# Nanobody swaps against a Pseudomonas DUF2300 protein

The target is a DUF2300 domain-containing protein from Pseudomonas, and the sequence here may be just one domain of it.

Target sequence: MDNPVASCEALPAAQDWLQKQRRGWRQRLESEVGYNEVNTFAVCRLAFGNPYVDRERQRIYVRGVLSLQDRLDLTHEYLHLAFDAHPNGQDETYIEGLARHLLLE

Starting nanobody: QVQLQESGGGLVQAGESLRLSCAASGGISSINVMGWFRQAPGKEREFVASIYWSNGASYAMDFVKGRFTISRDNSKNTLYLQMNSLKPEDTAVYYCAATRSIFMSKSSDEYDYWGQGTQVTVSS

Backbone model:
Amino acid sequence: MDNPVASCEALPAAQDWLQKQRRGWRQRLESEVGYNEVNTFAVCRLAFGNPYVDRERQRIYVRGVLSLQDRLDLTHEYLHLAFDAHPNGQDETYIEGLARHLLLE
Amino acid sequence: QVQLQESGGGLVQAGESLRLSCAASGGISSINVMGWFRQAPGKEREFVASIYWSNGASYAMDFVKGRFTISRDNSKNTLYLQMNSLKPEDTAVYYCAATRSIFMSKSSDEYDYWGQGTQVTVSS
Repeated sequence: MDNPVASCEALPAAQDWLQKQRRGWRQRLESEVGYNEVNTFAVCRLAFGNPYVDRERQRIYVRGVLSLQDRLDLTHEYLHLAFDAHPNGQDETYIEGLARHLLLE
Repeated sequence: QVQLQESGGGLVQAGESLRLSCAASGGISSINVMGWFRQAPGKEREFVASIYWSNGASYAMDFVKGRFTISRDNSKNTLYLQMNSLKPEDTAVYYCAATRSIFMSKSSDEYDYWGQGTQVTVSS
């Protein structure tokens, strides 16, 4: 019996944006301990609440990609997926700081 | 400038233990990550383990398989590598390294500061 799982209403623009960023970050992140680049993820519309990731299905739930905050959310949740084996991969403060570094710096 | 000084290397028999120390001095308040690399004759410098200075979160490569433990003592600004169950394959010069970066990189190119190294020789 499947547990109730949020459906995935695709966000193609957000998907495309994040895939391009992922490739752009590759050189900087490839030597980072515990980084495993994730190239098979889906970006889904967040119906309510805070952005999150479904690790089992590799889905990222966000509101969109238009605002800077949307892009930070996308980056933050991607890093949770890609840094699952990283020593700070579950540290929200670290992940947000890294997302800001990658996107704004 | 940040200066790093390793100590504790030597000649030991296989199966024995050594503890390496790295004393840090100078402008160390800007350092985020410290770690250990090693270089065997004829090989490239190889990442071993590193630690985030602020919170102690650490990473070690699989080839040390729980035999090596990285730790730090903030009050003494000293990094340690406890090396247990040493094997002849662990023979190398061990280097302490540090970076101001928030990244914990396996690449030696990403580390800003280096010690001069300490020789570890493990005989069978």

The site joins two stretches of the target. In one, a helix bearing Arg28 and Ser31 runs into a loop at Glu32, Val33 and Gly34. In the other, a loop containing His86, Pro87 and Asn88 leads to a helix bearing Tyr94, Leu98 and His101. The starting nanobody meets this surface with CDR2, CDR3 and its framework residue Phe47.

All structures and binding outcomes here are a prediction model's estimates, presumably sensible but never measured. Each step makes one or more swaps in the incumbent, the best design so far, and is judged against it.

## 1. Position 102

With threonine in place of Ile102 in CDR3, the nanobody is predicted to bind far more weakly. The isoleucine rests against target Leu98 and His101, while its backbone hydrogen-bonds to target Tyr94. The variant cannot be placed reliably, so the reason is an inference: a smaller, polar side chain probably covers this helix face poorly. Ile102 stays.

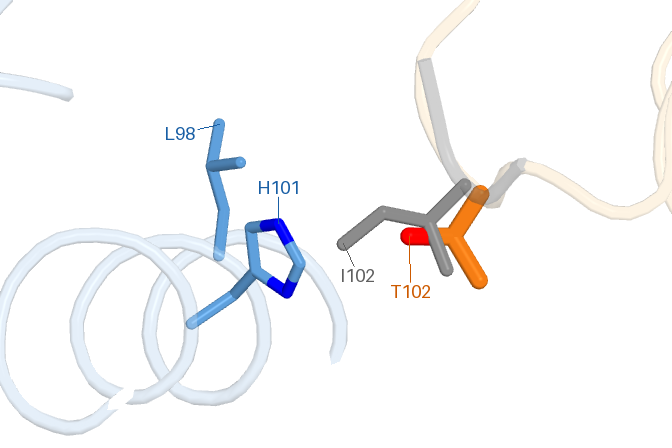
Threonine (orange) in place of Ile102 (gray), overlaid on the earlier design's pose, with target Leu98 and His101 (blue). The close-ups each come from a single predicted structure, whose polar contacts are dashed; the text goes by what most predictions agree on, which may be fewer bonds.

## 2. Position 107

Lysine in place of Ser107 in CDR3 is expected to enhance affinity. The serine only grazes target Ser31, whereas the lysine lies against it, plausibly because its long chain spans the gap. This design becomes the incumbent.

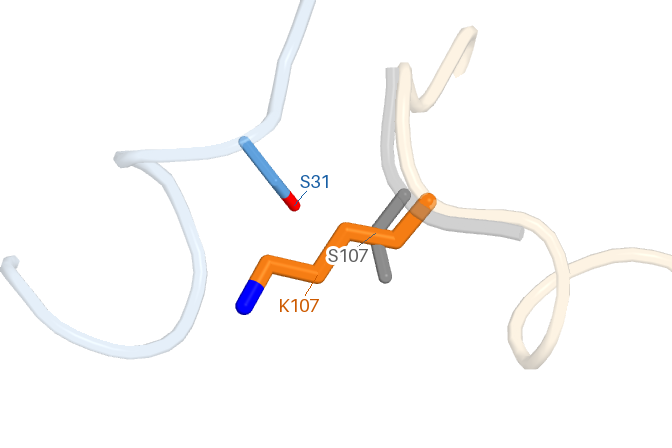
Lysine in place of Ser107, beside target Ser31.

## 3. Positions 57, 58 and 102

Tyrosine in place of Ala57 and arginine in place of Ser58 in CDR2, with valine in place of Ile102 in CDR3, are strongly disfavored by the calculation. In the incumbent, Ala57 sits against target Pro87, Ser58 brushes it, and Ile102 covers target Leu98. No dependable complex emerges. Crowding near the proline or thinner packing on the helix could be responsible, and none of the swaps is kept.

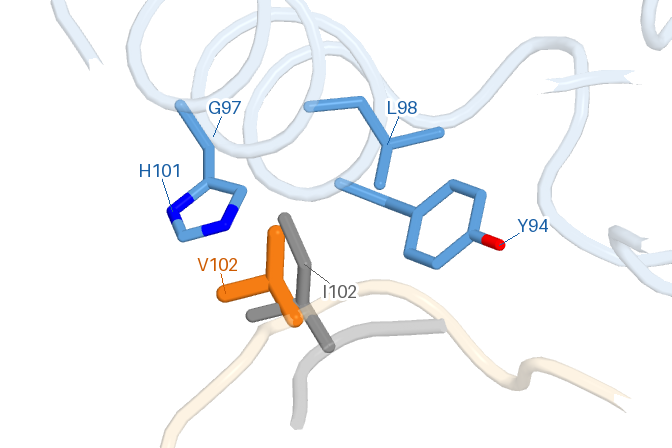
Valine in place of Ile102, with target Tyr94, Gly97, Leu98 and His101.

## 4. Position 58

Threonine in place of Ser58 in CDR2 leaves the modelled interaction about as strong as before. Either residue just skims target Pro87. Elsewhere, binder Asn55 gains a hydrogen bond to target Asp91, and binder Met104 meets target His86. Binder Tyr52 loses its hydrogen bond to that histidine and its packing against target His86 and Asn88. These shifts may cancel out, and the incumbent stands.

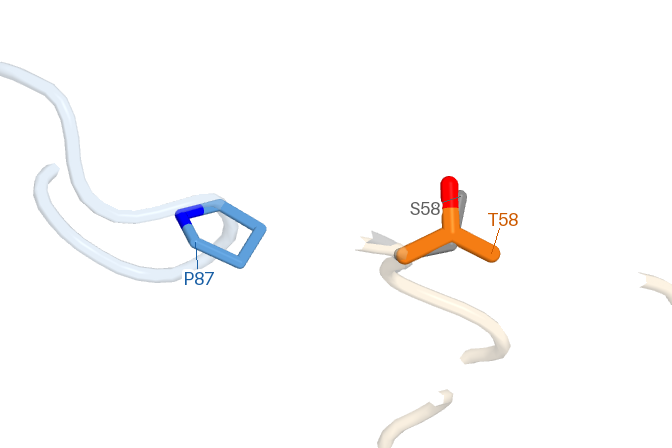
Threonine in place of Ser58, near target Pro87.

## 5. Positions 58, 103 and 107

A design with glycine in place of Ser58 in CDR2, plus leucine in place of Phe103 and phenylalanine in place of Lys107 in CDR3, is expected to be a much weaker binder. Phe103 bridges both stretches of the site, touching target Arg28, Glu32, Leu98 and His101. Leucine may fall short of that span, but the variant's placement is uncertain. A looser CDR2 backbone or the loss of the lysine at target Ser31 could also matter. All three swaps are dropped.

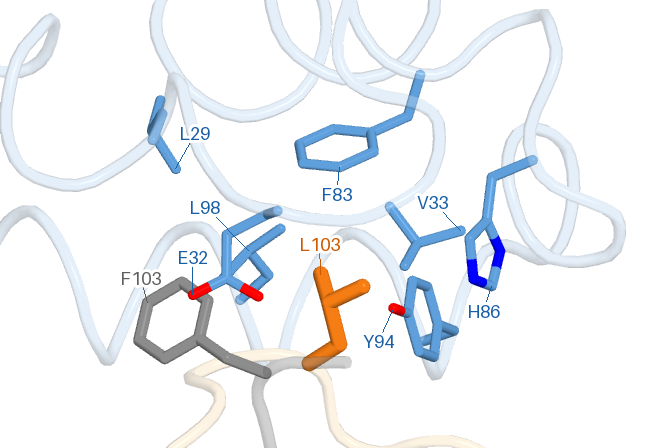
Leucine in place of Phe103, with target residues including Leu29, Glu32, Tyr94 and Leu98.

## 6. Positions 52, 57 and 101

With leucine in place of Tyr52 and valine in place of Ala57 in CDR2, and aspartate in place of Ser101 in CDR3, the modelled interaction gets far weaker. Tyr52 hydrogen-bonds to target His86 and Tyr94 and lies along the loop between them, and leucine has neither its hydroxyl nor its ring. Valine adds bulk by target Pro87, while aspartate puts a charge where serine hardly reaches target Arg28. No trustworthy pose helps separate these effects, and the incumbent is unchanged.

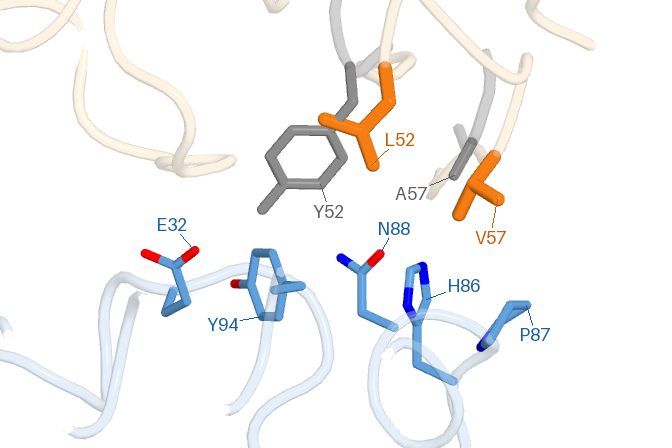
Leucine in place of Tyr52 and valine in place of Ala57, with target Glu32, His86, Pro87, Asn88 and Tyr94.

## 7. Positions 52, 55 and 106

Histidine in place of both Tyr52 and Asn55 in CDR2, with leucine in place of Lys106 in CDR3, is expected to reduce affinity sharply. Besides the Tyr52 contacts, this puts at risk a hydrogen bond from Asn55 to target Asn88. Lys106 leans on target Val33 and pairs backbone to backbone with target Ser31, a bond leucine could in principle keep. The variant finds no convincing position, so the cause stays open and the swaps are discarded.

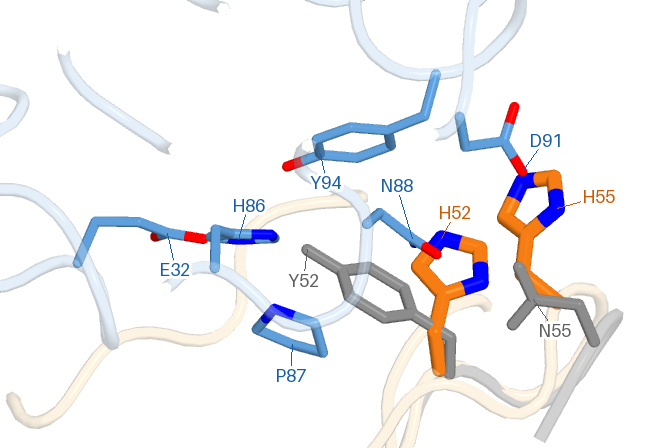
Histidine in place of Tyr52 and Asn55, overlaid on the earlier design's pose, with target residues including His86, Asn88, Asp91 and Tyr94.

## 8. Position 59

The calculation heavily disfavors leucine in place of Tyr59 in CDR2. The tyrosine touches target Val33 and Pro87, linking the two loops of the site. Although the variant's geometry is unresolved, the result suggests that hydrophobicity alone is not enough here and that a broad ring matters. Tyr59 is retained.

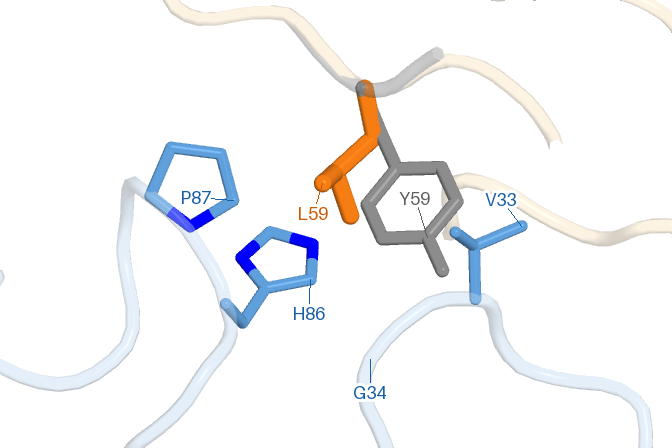
Leucine in place of Tyr59, with target Val33, Gly34, His86 and Pro87.

## 9. Position 103

Histidine in place of Phe103 in CDR3 gives a design predicted to bind much more weakly. The phenyl ring lies among target Arg28, Glu32, Leu98 and His101, and no reliable arrangement is found for its replacement. A smaller, more polar ring presumably offers too little nonpolar surface. The swap is rejected.

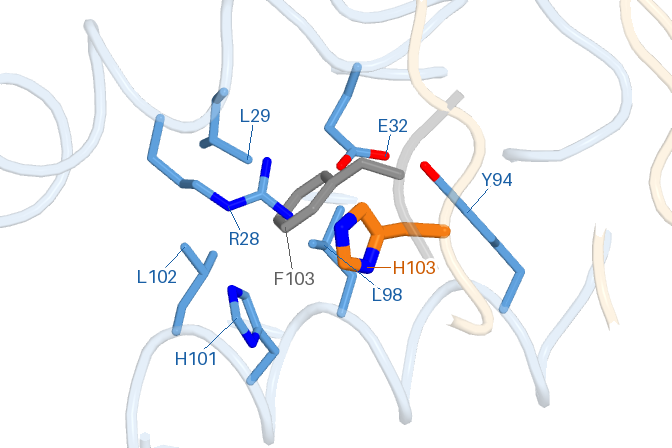
Histidine in place of Phe103, with target residues including Arg28, Glu32, Leu98 and His101.

## 10. Position 50

Threonine in place of Ser50 in CDR2 gives a design predicted to bind more tightly. The serine has no consistent target contact, but threonine, with its extra methyl group, reaches target Val33. Binder Tyr52, Asn55 and Met104 change partners just as in step 4. Those shifts bring no net gain there, so the new hydrophobic contact is the likelier explanation. Thr50 joins Lys107 in the incumbent.

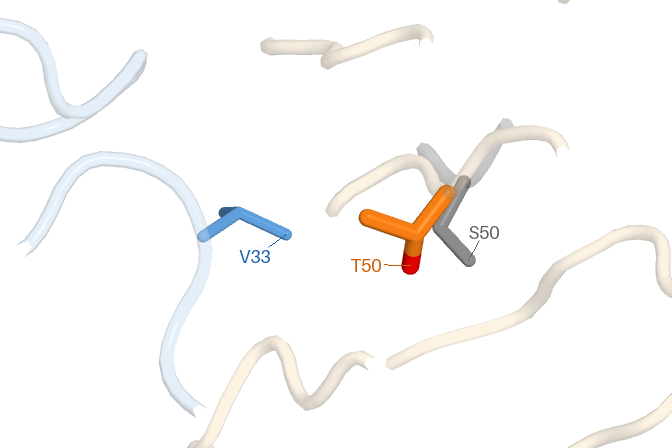
Threonine in place of Ser50, beside target Val33.

## 11. Position 103

The modelled interaction gets much weaker with tryptophan in place of Phe103 in CDR3. The variant has no well-defined pose to compare with the phenylalanine's fit between the target helices. The larger ring may be hard to accommodate with the rest of the binder as it stands. The incumbent keeps Phe103.

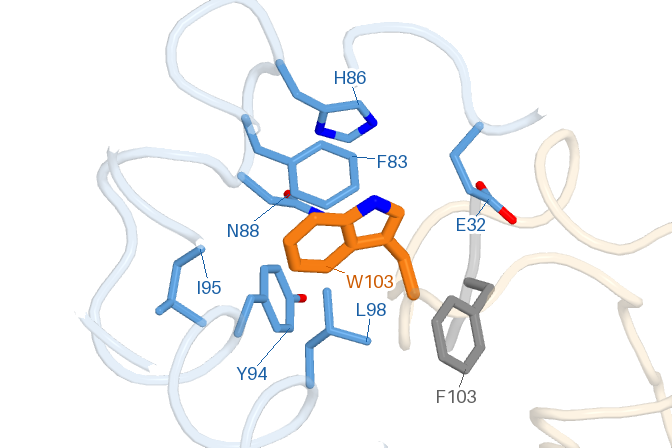
Tryptophan in place of Phe103, with target residues including Glu32, His86, Tyr94 and Leu98.

## 12. Position 105

Tyrosine in place of Ser105 in CDR3 is expected to reduce affinity greatly. The serine's hydrogen bond to target Ser31 gives way to simple packing, and binder Phe103 loses touch with target Arg28. The bulky ring may push this part of CDR3 out of position. Ser105 stays.

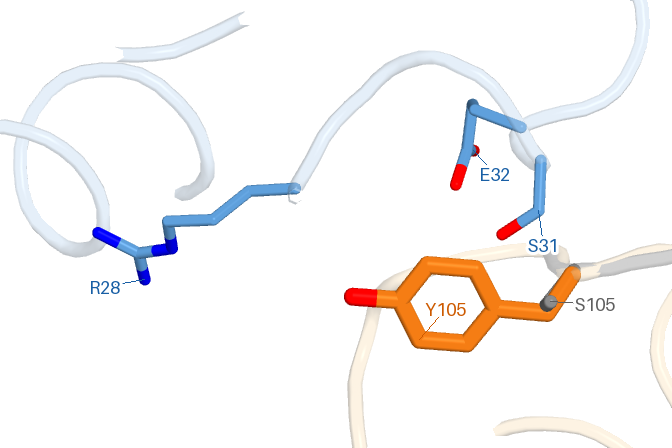
Tyrosine in place of Ser105, with target Arg28, Ser31 and Glu32.

## 13. Positions 57, 59 and 103

With glycine in place of Ala57 and tryptophan in place of Tyr59 in CDR2, plus tryptophan in place of Phe103 in CDR3, the design is expected to be a stronger binder. Gly57 largely lets go of target Pro87. Trp59 leaves that proline too, keeping target Val33 and adding Gly34 and Ala85. Trp103 retains the phenylalanine's partners, extends to target Leu29 and Leu102, and hydrogen-bonds to target His101.

Binder Lys106 also gains a hydrogen bond to the backbone of target Glu30, while those from binder Asn55 to target Asp91 and binder Ser105 to target Ser31 disappear. Since Trp103 alone fares badly in step 11, the CDR2 swaps may let the nanobody settle in a way that admits the larger ring. No single swap can take the credit, and all three enter the incumbent.

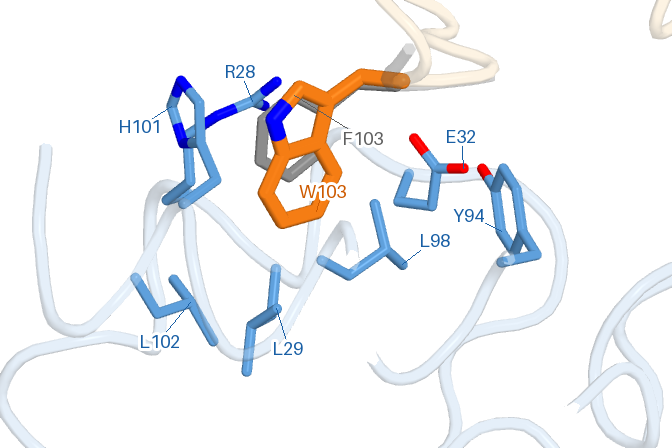
Tryptophan in place of Phe103, with target residues including Arg28, Leu29, His101 and Leu102.

## 14. Position 110

Predicted affinity is essentially unchanged by tyrosine in place of Glu110 in CDR3. A salt bridge with target Arg28 becomes packing against the same residue. Aromatic rings often sit well on arginine, so the trade may be an even one. The incumbent keeps Glu110.

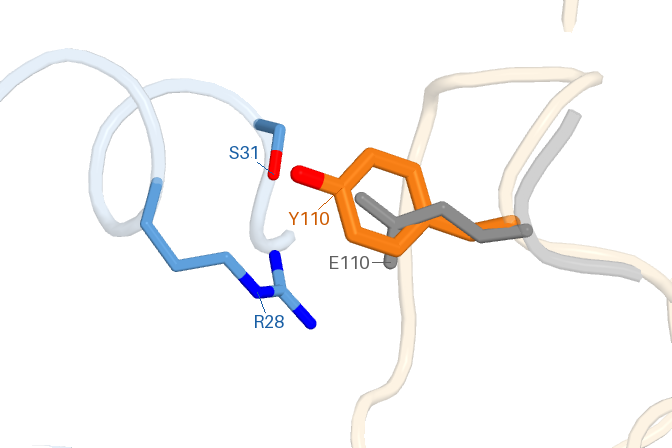
Tyrosine in place of Glu110, with target Arg28 and Ser31.

## 15. Positions 52, 55 and 110

Arginine in place of Tyr52 and threonine in place of Asn55 in CDR2, with lysine in place of Glu110 in CDR3, make the modelled interaction far weaker. The swaps remove a ring from target Tyr94 and an amide bonded to target Asn88, and they turn the partner of target Arg28 positive. Charge repulsion is plausible, but it is not tested alone and the complex is too uncertain to show it. None is carried forward.

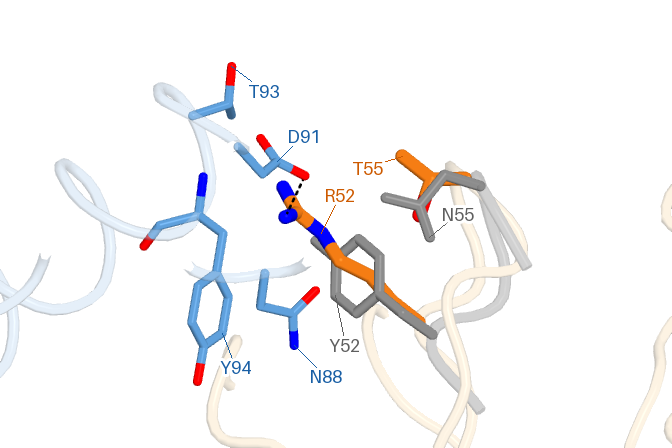
Arginine in place of Tyr52 and threonine in place of Asn55, with target Asn88, Asp91, Thr93 and Tyr94.

## 16. Position 103

Glutamine in place of Trp103 in CDR3 is strongly disfavored by the calculation. Glutamine could still offer target His101 a hydrogen bond, but it lacks the wide face that covers target Leu29, Leu98 and Leu102. That loss probably explains why no credible pose forms. Trp103 remains.

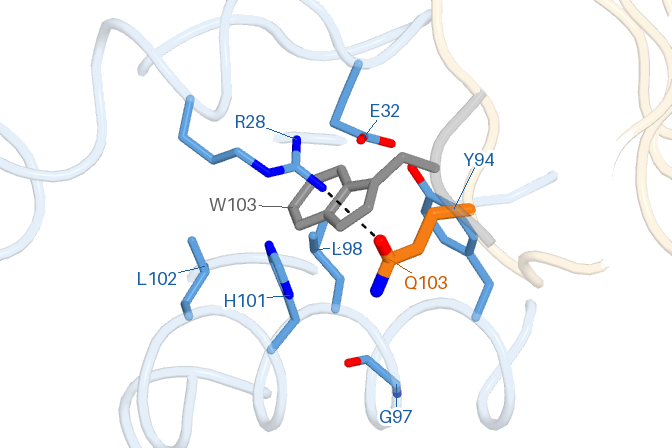
Glutamine in place of Trp103, with target residues including Arg28, Leu98, His101 and Leu102.

## 17. Position 105

With tryptophan in place of Ser105 in CDR3, the nanobody is predicted to bind far more weakly. By now the serine only brushes target Ser31 and Glu32, so it has no hydrogen bond with the target to lose. The variant cannot be positioned with confidence, but together with step 12 it suggests there is little room here. The incumbent holds.

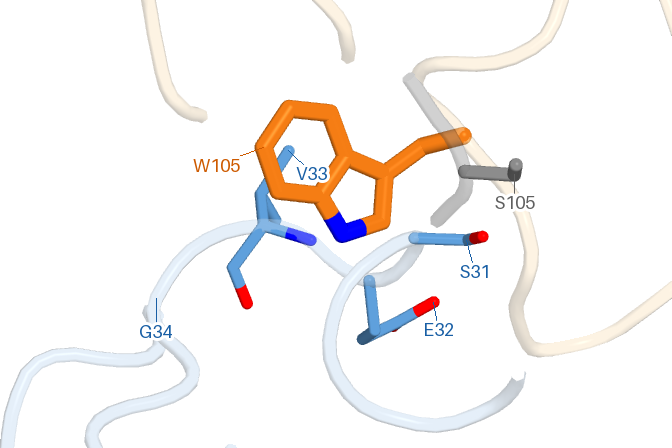
Tryptophan in place of Ser105, overlaid on the earlier design's pose, with target Ser31, Glu32, Val33 and Gly34.

## The resulting design

The best design comes from step 13 and carries Thr50, Gly57, Trp59, Trp103 and Lys107. It is predicted to bind far more tightly than the starting nanobody, and its interface is modelled with confidence.

Final sequence: QVQLQESGGGLVQAGESLRLSCAASGGISSINVMGWFRQAPGKEREFVATIYWSNGGSWAMDFVKGRFTISRDNSKNTLYLQMNSLKPEDTAVYYCAATRSIWMSKKSDEYDYWGQGTQVTVSS

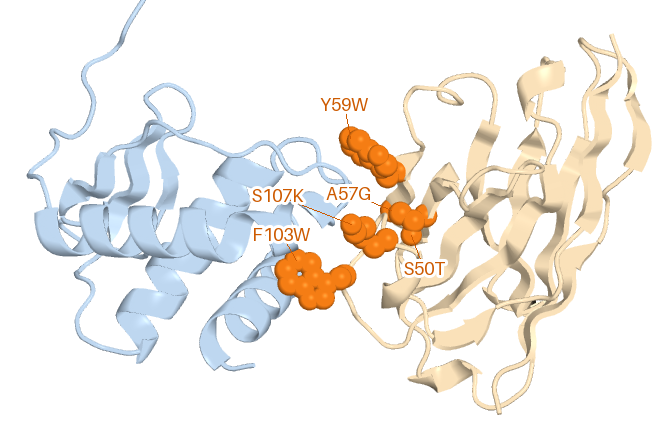
The final complex, with the target pale blue, the binder pale orange and the side chains that differ from the start as orange spheres.

## What this target wants

The predictions favor a CDR3 that lays nonpolar side chains on the target helices: isoleucine at binder position 102 and a large aromatic ring at 103. Phenylalanine serves at 103, while tryptophan is favored only alongside Gly57 and Trp59. Binder Met104 and Lys106 make backbone hydrogen bonds along target Ser31 to Val33, with a small serine between them and Lys107 reaching target Ser31. Binder position 110 can meet target Arg28 with either glutamate or tyrosine.

In CDR2, the predictions favor threonine at 50 and an aromatic ring at 59, which join framework Phe47 around target Val33. Binder Tyr52 and Asn55 engage target Tyr94 and Asn88 respectively and seem worth keeping, though neither is swapped alone.

The calculations argue against threonine at binder position 102, smaller polar residues at 103, bulky rings at 105 and leucine at 59. They also show that a swap disfavored alone can belong to a favored combination.